# Recognition of an AraC family regulator by a two-helix minibinder

The starting design was a 66-residue minibinder that lay with both helices against an AraC family transcriptional regulator from Pseudomonadota, possibly a single domain of that protein. All structures and outcomes described here were computed, not measured by experiment.

Target sequence: MIAQKIVPSTVYLASKKRLTLAEVPVYADVIIPHLMQACAPLGLVITGPLEFLYDGSDGVPETLFDLTIALPIQAMKAVSSQFEYLTTPPFQCVYVEYSGSVYGIGAAWHDFFATVLKADLILTGQCREVYQHWVGHGSADNITELQIGIADSV

Starting binder sequence: MEPPPFKRAEARFAREILEMLRMLRELAKALPEAGSREEYKKFQKELFERFEEWYDEYERRFEEER

The binder's first helix ran from target Y103 and P25, past W109 and F113, to the loops bearing S57 and L123. Its second helix returned from target I122 along the helix carrying L117 and H110. Each variant was made from, and compared with, the best design so far, called the reference. All mutations were in the binder.

## 1. R25G

R25, in the first helix, rested on target G56 and hydrogen-bonded to the backbone of loop residues P61 and L64. For the R25G variant, the interface was predicted to bind about equally well, and the reference stood. Glycine only grazed target G56 and S57, and the binder shifted. New packing by binder R15, I17 and L18 may have offset the lost bonds.

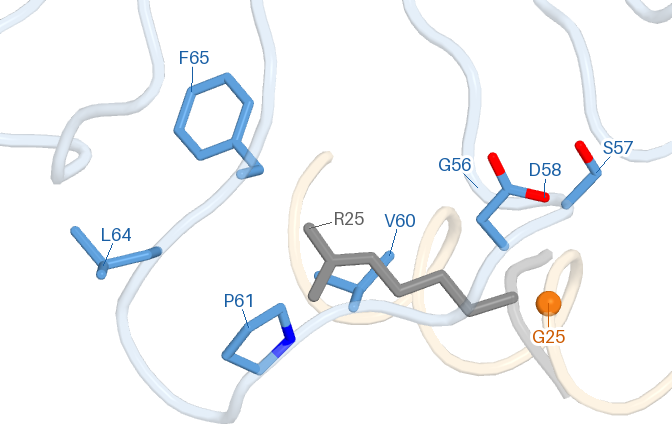
R25G near target G56, P61 and L64, with the old side chain gray, the new one orange and target residues blue. In every panel, a dashed line is a polar contact in that particular model; only those that persist from model to model count as bonds in the text.

## 2. E16F

E16, in the first helix, touched target G106 and hydrogen-bonded to the backbone of A107. The predicted effect of E16F on binding was strongly favorable, and the variant became the reference. Phenylalanine packed against target H110 and F113. This aromatic stretch of helix probably suited a nonpolar ring better than a carboxylate, which is costly to strip of water.

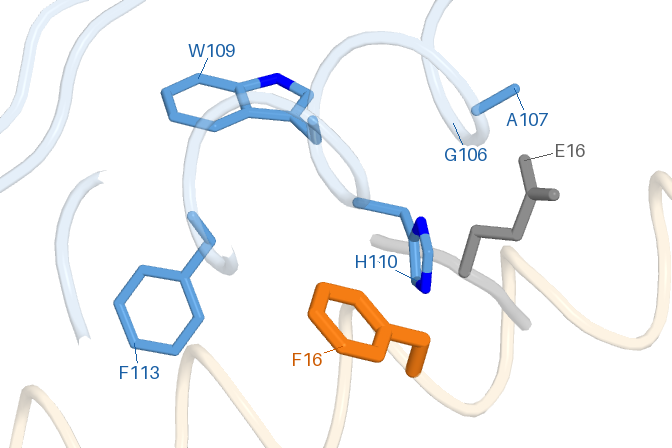
E16F beside target G106, A107, W109, H110 and F113.

## 3. L31S

L31, late in the first helix, lay against target loop residue T124. The L31S variant was predicted to bind far less tightly than the reference. Serine made no lasting contact, probably being too short and polar to cover the surface that leucine had.

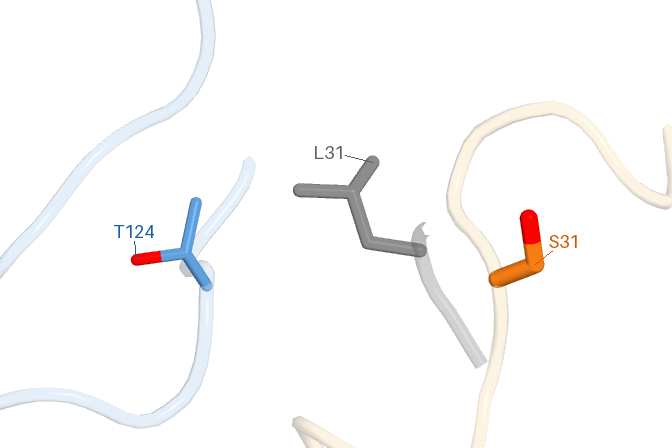
L31S beside target T124.

## 4. L31R

The same leucine, resting on target T124, was next replaced by arginine. Predicted binding after L31R was greatly reduced. Arginine reached target I122 and V154 and hydrogen-bonded to the backbone of S153, while binder Q44 lost its bond to the backbone of target L123. Taken with serine, this suggested that the site preferred a compact hydrophobic group to a polar one of either length.

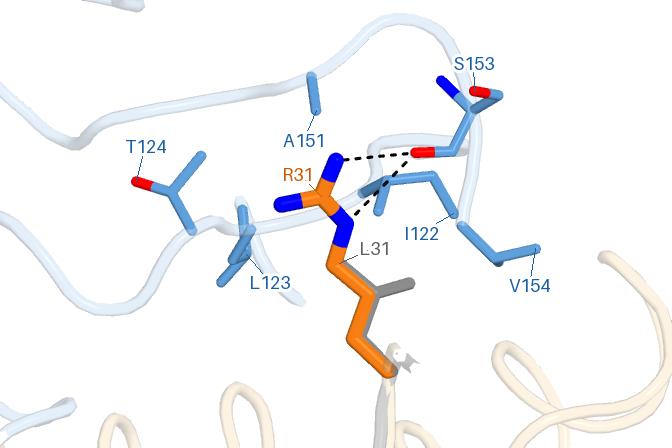
L31R among target I122, T124, S153 and V154, with the old binder superimposed on the new pose.

## 5. M23F

M23, in the first helix, packed against target F113. When M23F was introduced, the complex was predicted to be tighter, and this variant, carrying E16F+M23F, became the reference. Phenylalanine kept the same partner, and binder Q44 gained contact with target L117. A rigid ring may have fitted the aromatic F113 better than flexible methionine did.

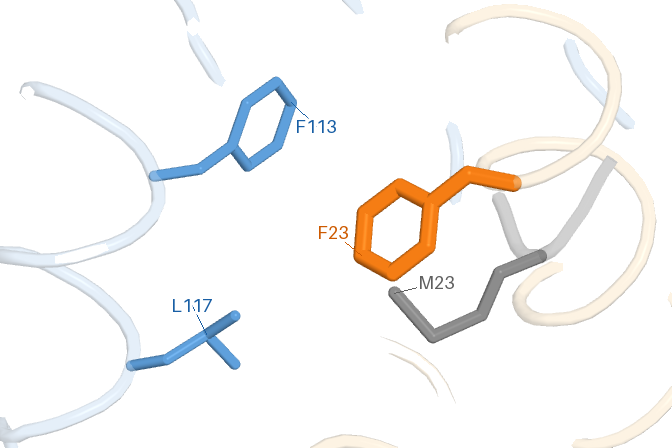
M23F beside target F113 and L117.

## 6. L21I

Binder L21, midway along the first helix, touched target strand residue F65. For the L21I variant, predicted binding was essentially unchanged, so the mutation was not kept. Isoleucine contacted both target F65 and Y54. The patch apparently accepted either branching pattern in a hydrophobic side chain of this size.

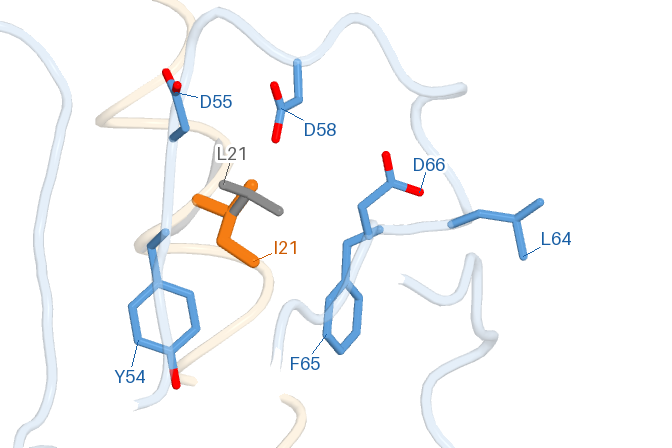
L21I beside target Y54 and F65.

## 7. F6L

F6, near the binder's N-terminus, lay against target Y103 and H137. The computed effect of F6L on binding was neutral, and the reference was retained. Leucine left both partners and only brushed target P25, suggesting that the ring's contacts at this end of the interface contributed little.

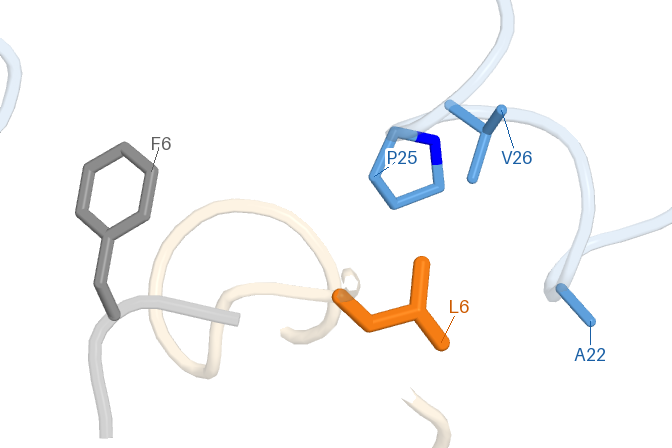
F6L near target A22, P25 and V26, with the old binder superimposed on the new pose.

## 8. L27R

L27, in the first helix, sat on target loop residues L123 and G125. The L27R variant was expected to bind much more weakly than the reference. It could not be placed reliably on the target, leaving its contacts unknown. A long, charged side chain was plausibly ill suited to this nonpolar spot.

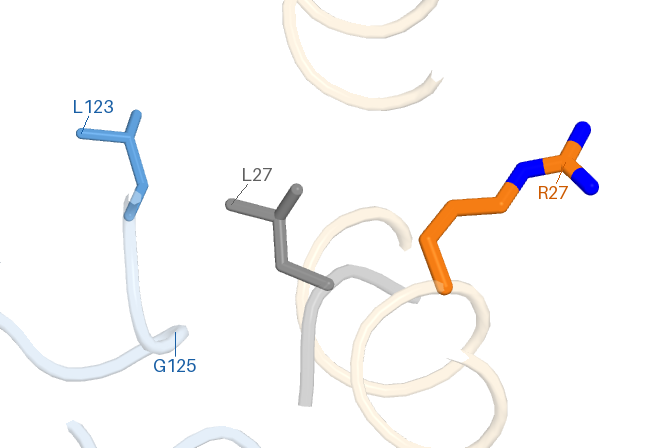
L27R near target L123 and G125, with the variant superimposed on the earlier design's pose.

## 9. Q44W

Q44, in the second helix, touched target L117 and hydrogen-bonded to the backbone of L121 and L123. Modelled binding after Q44W fell sharply. Tryptophan packed against target F113, V116, L117 and L123 but made neither bond. The added hydrophobic contact apparently could not replace an amide that satisfied the loop's backbone.

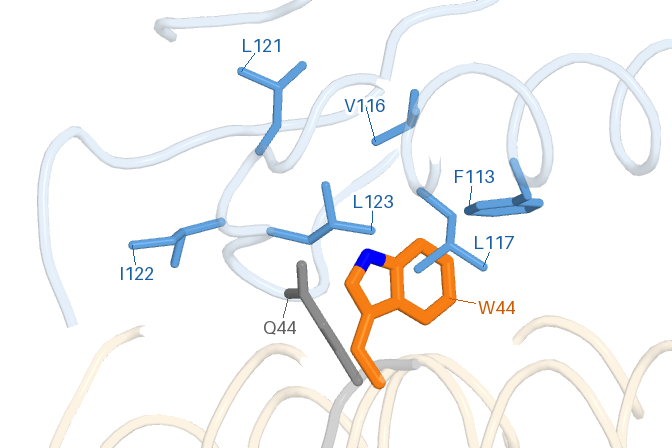
Q44W among target F113, V116, L117, L121 and L123.

## 10. A28G

A28, in the first helix, nestled against target G56 and S57. With A28G, the predicted complex was much weaker. Glycine made only glancing contact with these residues and with target T124 and G125, and the binder moved. Removing the methyl group probably loosened a close fit, and glycine may also have destabilized the helix.

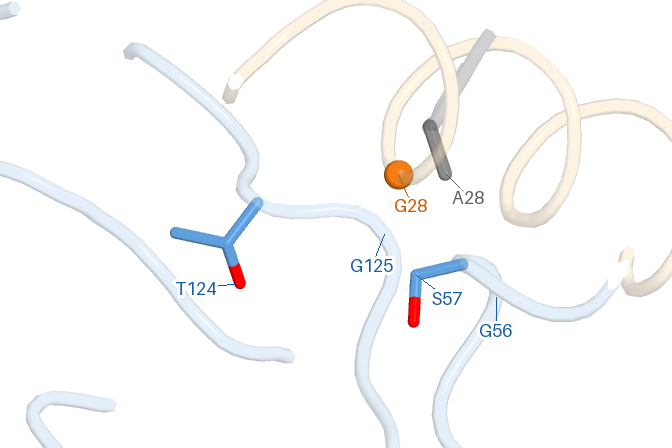
A28G between target G56, S57, T124 and G125.

## 11. F48N

F48, in the second helix, covered target F113, A114 and L117. For the F48N variant, the interface was predicted to bind far worse. In a shifted pose, asparagine touched target L117 and K118 but no longer F113 or A114. A small polar amide was probably a poor cover for this hydrophobic helical face.

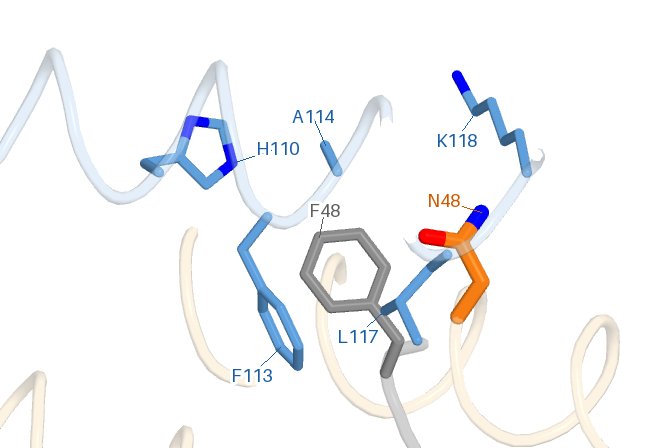
F48N beside target F113, A114, L117 and K118.

## 12. Y55P

Y55, further along the second helix, leaned on target H110. The predicted effect of Y55P was severely detrimental. Proline held no persistent contact, and the binder was repositioned. Because proline lacks a backbone NH and disrupts helices, the cause could have been distortion as well as loss of the aromatic ring.

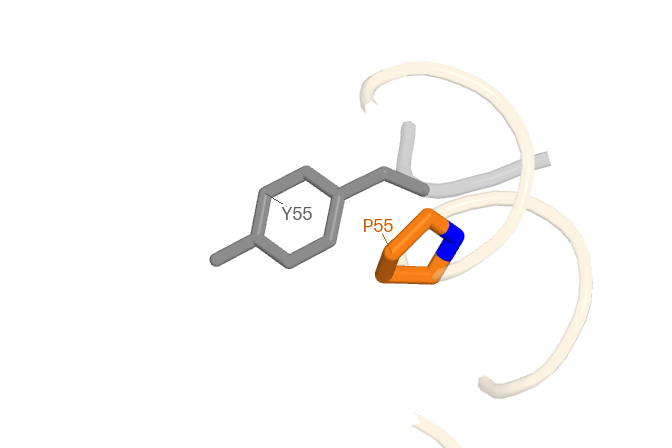
Y55P with the old binder superimposed on the new pose and no target residue near enough to be drawn.

## 13. R22N

R22, in the first helix, touched target loop residue E62 and hydrogen-bonded to its backbone. The R22N variant was predicted to bind about as tightly as the reference and was not carried forward. Asparagine preserved both interactions, suggesting that hydrogen bonding mattered more here than length or positive charge.

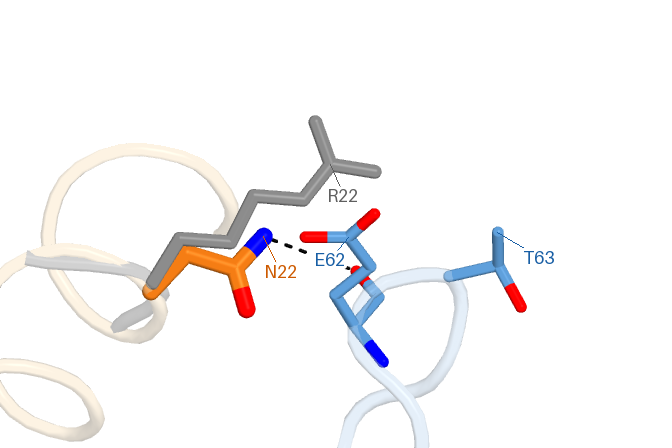
R22N beside target E62 and T63.

## 14. F16N

In the current reference, F16 lay against target G106 and W109. Computed binding after F16N was greatly reduced. Asparagine found no stable partner, and the shifted binder lost the contacts of its A9 and E10 with target Y103 and P25. The short polar group presumably could not fill the space the ring had occupied.

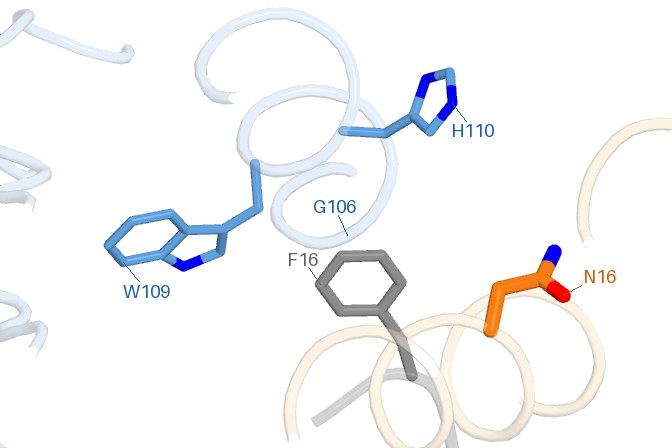
F16N near target G106, W109 and H110.

## 15. L24D

L24, in the first helix, packed on target G125 and strand residue C127. When L24D was introduced, the complex was predicted to be far weaker. No dependable binding arrangement emerged. Burying a carboxylate on this largely nonpolar surface would probably have been costly.

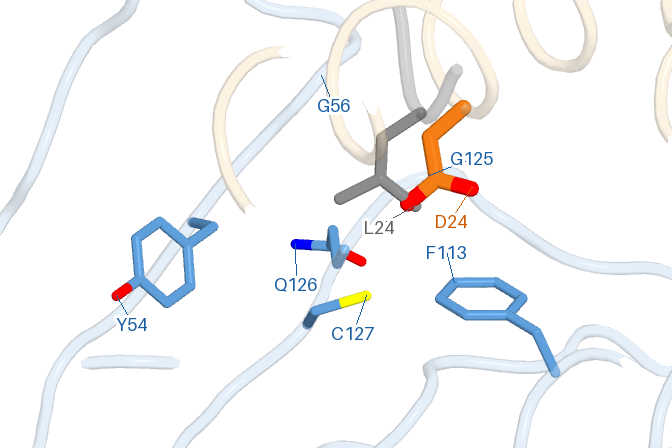
L24D among target Y54, F113, G125 and C127.

## 16. L24F

The same leucine, on target G125 and C127, was next changed to phenylalanine. For the L24F variant, the modelled interface bound far worse. The ring kept both partners and added target F113 and I148, but the binder shifted and its A9 and E10 lost their contacts. Together with aspartate, this suggested that the site required leucine's size and shape as well as its hydrophobicity.

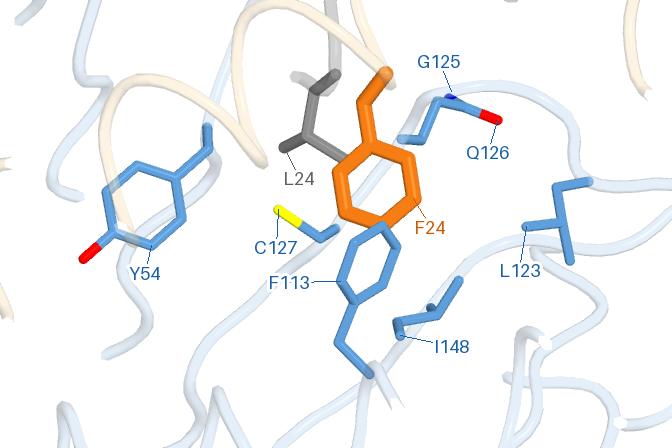
L24F among target F113, G125, C127 and I148.

## 17. S36W

S36, in the loop joining the binder's helices, only skimmed the target's terminal V154. The predicted effect of S36W on binding was strongly detrimental, and the complex could not be modelled with confidence. So faint a contact did not explain the result. Serine may have capped the start of the second helix, a role tryptophan could not fill.

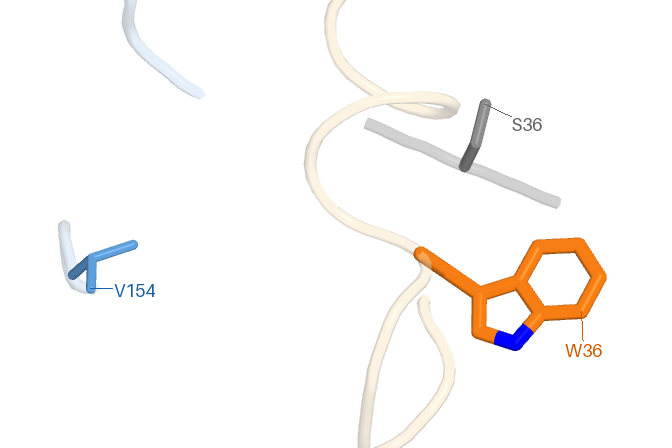
S36W near target V154.

## 18. F16Q

F16, resting on target G106 and W109, was this time replaced by glutamine. The F16Q variant was predicted to bind less tightly than the reference. Glutamine kept contact with target G106 but not W109, and binder E52 lost its hydrogen bond to target H110. Its extra length may explain a milder loss than with asparagine, though neither amide, nor the original glutamate, matched the ring.

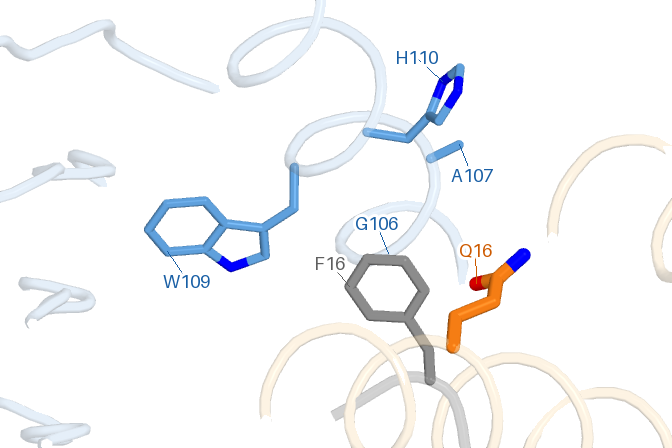
F16Q beside target G106, A107, W109 and H110.

## 19. R22Y

R22, hydrogen-bonded to the backbone of target E62, was next changed to tyrosine. Predicted binding after R22Y was much reduced. Tyrosine lost that bond and settled on target G59 as the binder shifted. Since asparagine had been tolerated, the likely cause was the missing bond or the ring's bulk, rather than the loss of charge.

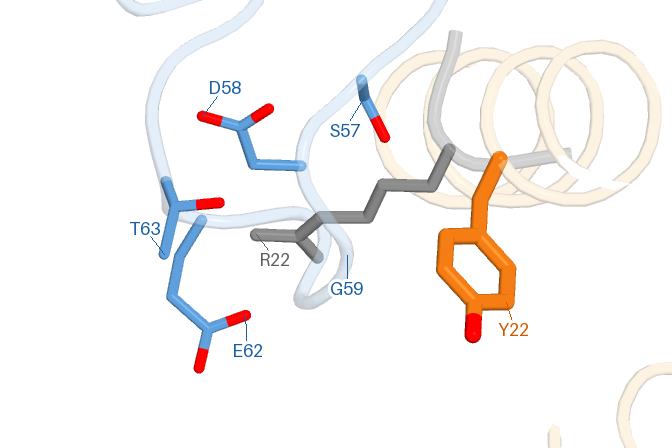
R22Y near target G59, E62 and T63.

## What the target wanted from a binder

The best design overall was E16F+M23F, with a confidently modelled interface and far better predicted binding than the starting design.

Final binder sequence: MEPPPFKRAEARFARFILEMLRFLRELAKALPEAGSREEYKKFQKELFERFEEWYDEYERRFEEER

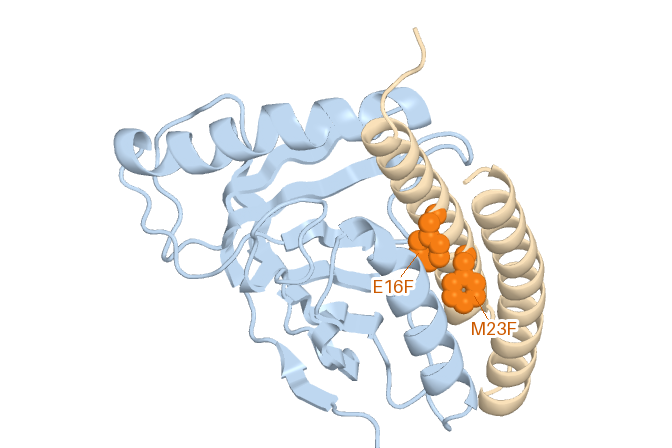
The final complex, with the target pale blue, the binder pale orange and the side chains that differ from the start as orange spheres.

The predictions favored aromatic side chains against the target helix running from G106 to L117: phenylalanine at binder positions 16, 23 and 48, and probably tyrosine at 55. Near target L123 to C127, they favored leucine at binder positions 24, 27 and 31, with alanine at 28 against the neighboring G56 loop.

Polar groups were favored where they met target backbone, with glutamine at binder position 44 and arginine or asparagine at 22. Serine was best retained at 36. Binder positions 6, 21 and 25 each tolerated the one substitution tried, without predicted gain.

The predictions argued against polar or charged residues at the hydrophobic positions, glycine at 28, proline at 55, and bulky rings at 22, 24, 36 and 44. Added contacts did not by themselves improve predicted binding when they came with a displaced binder or lost backbone hydrogen bonds.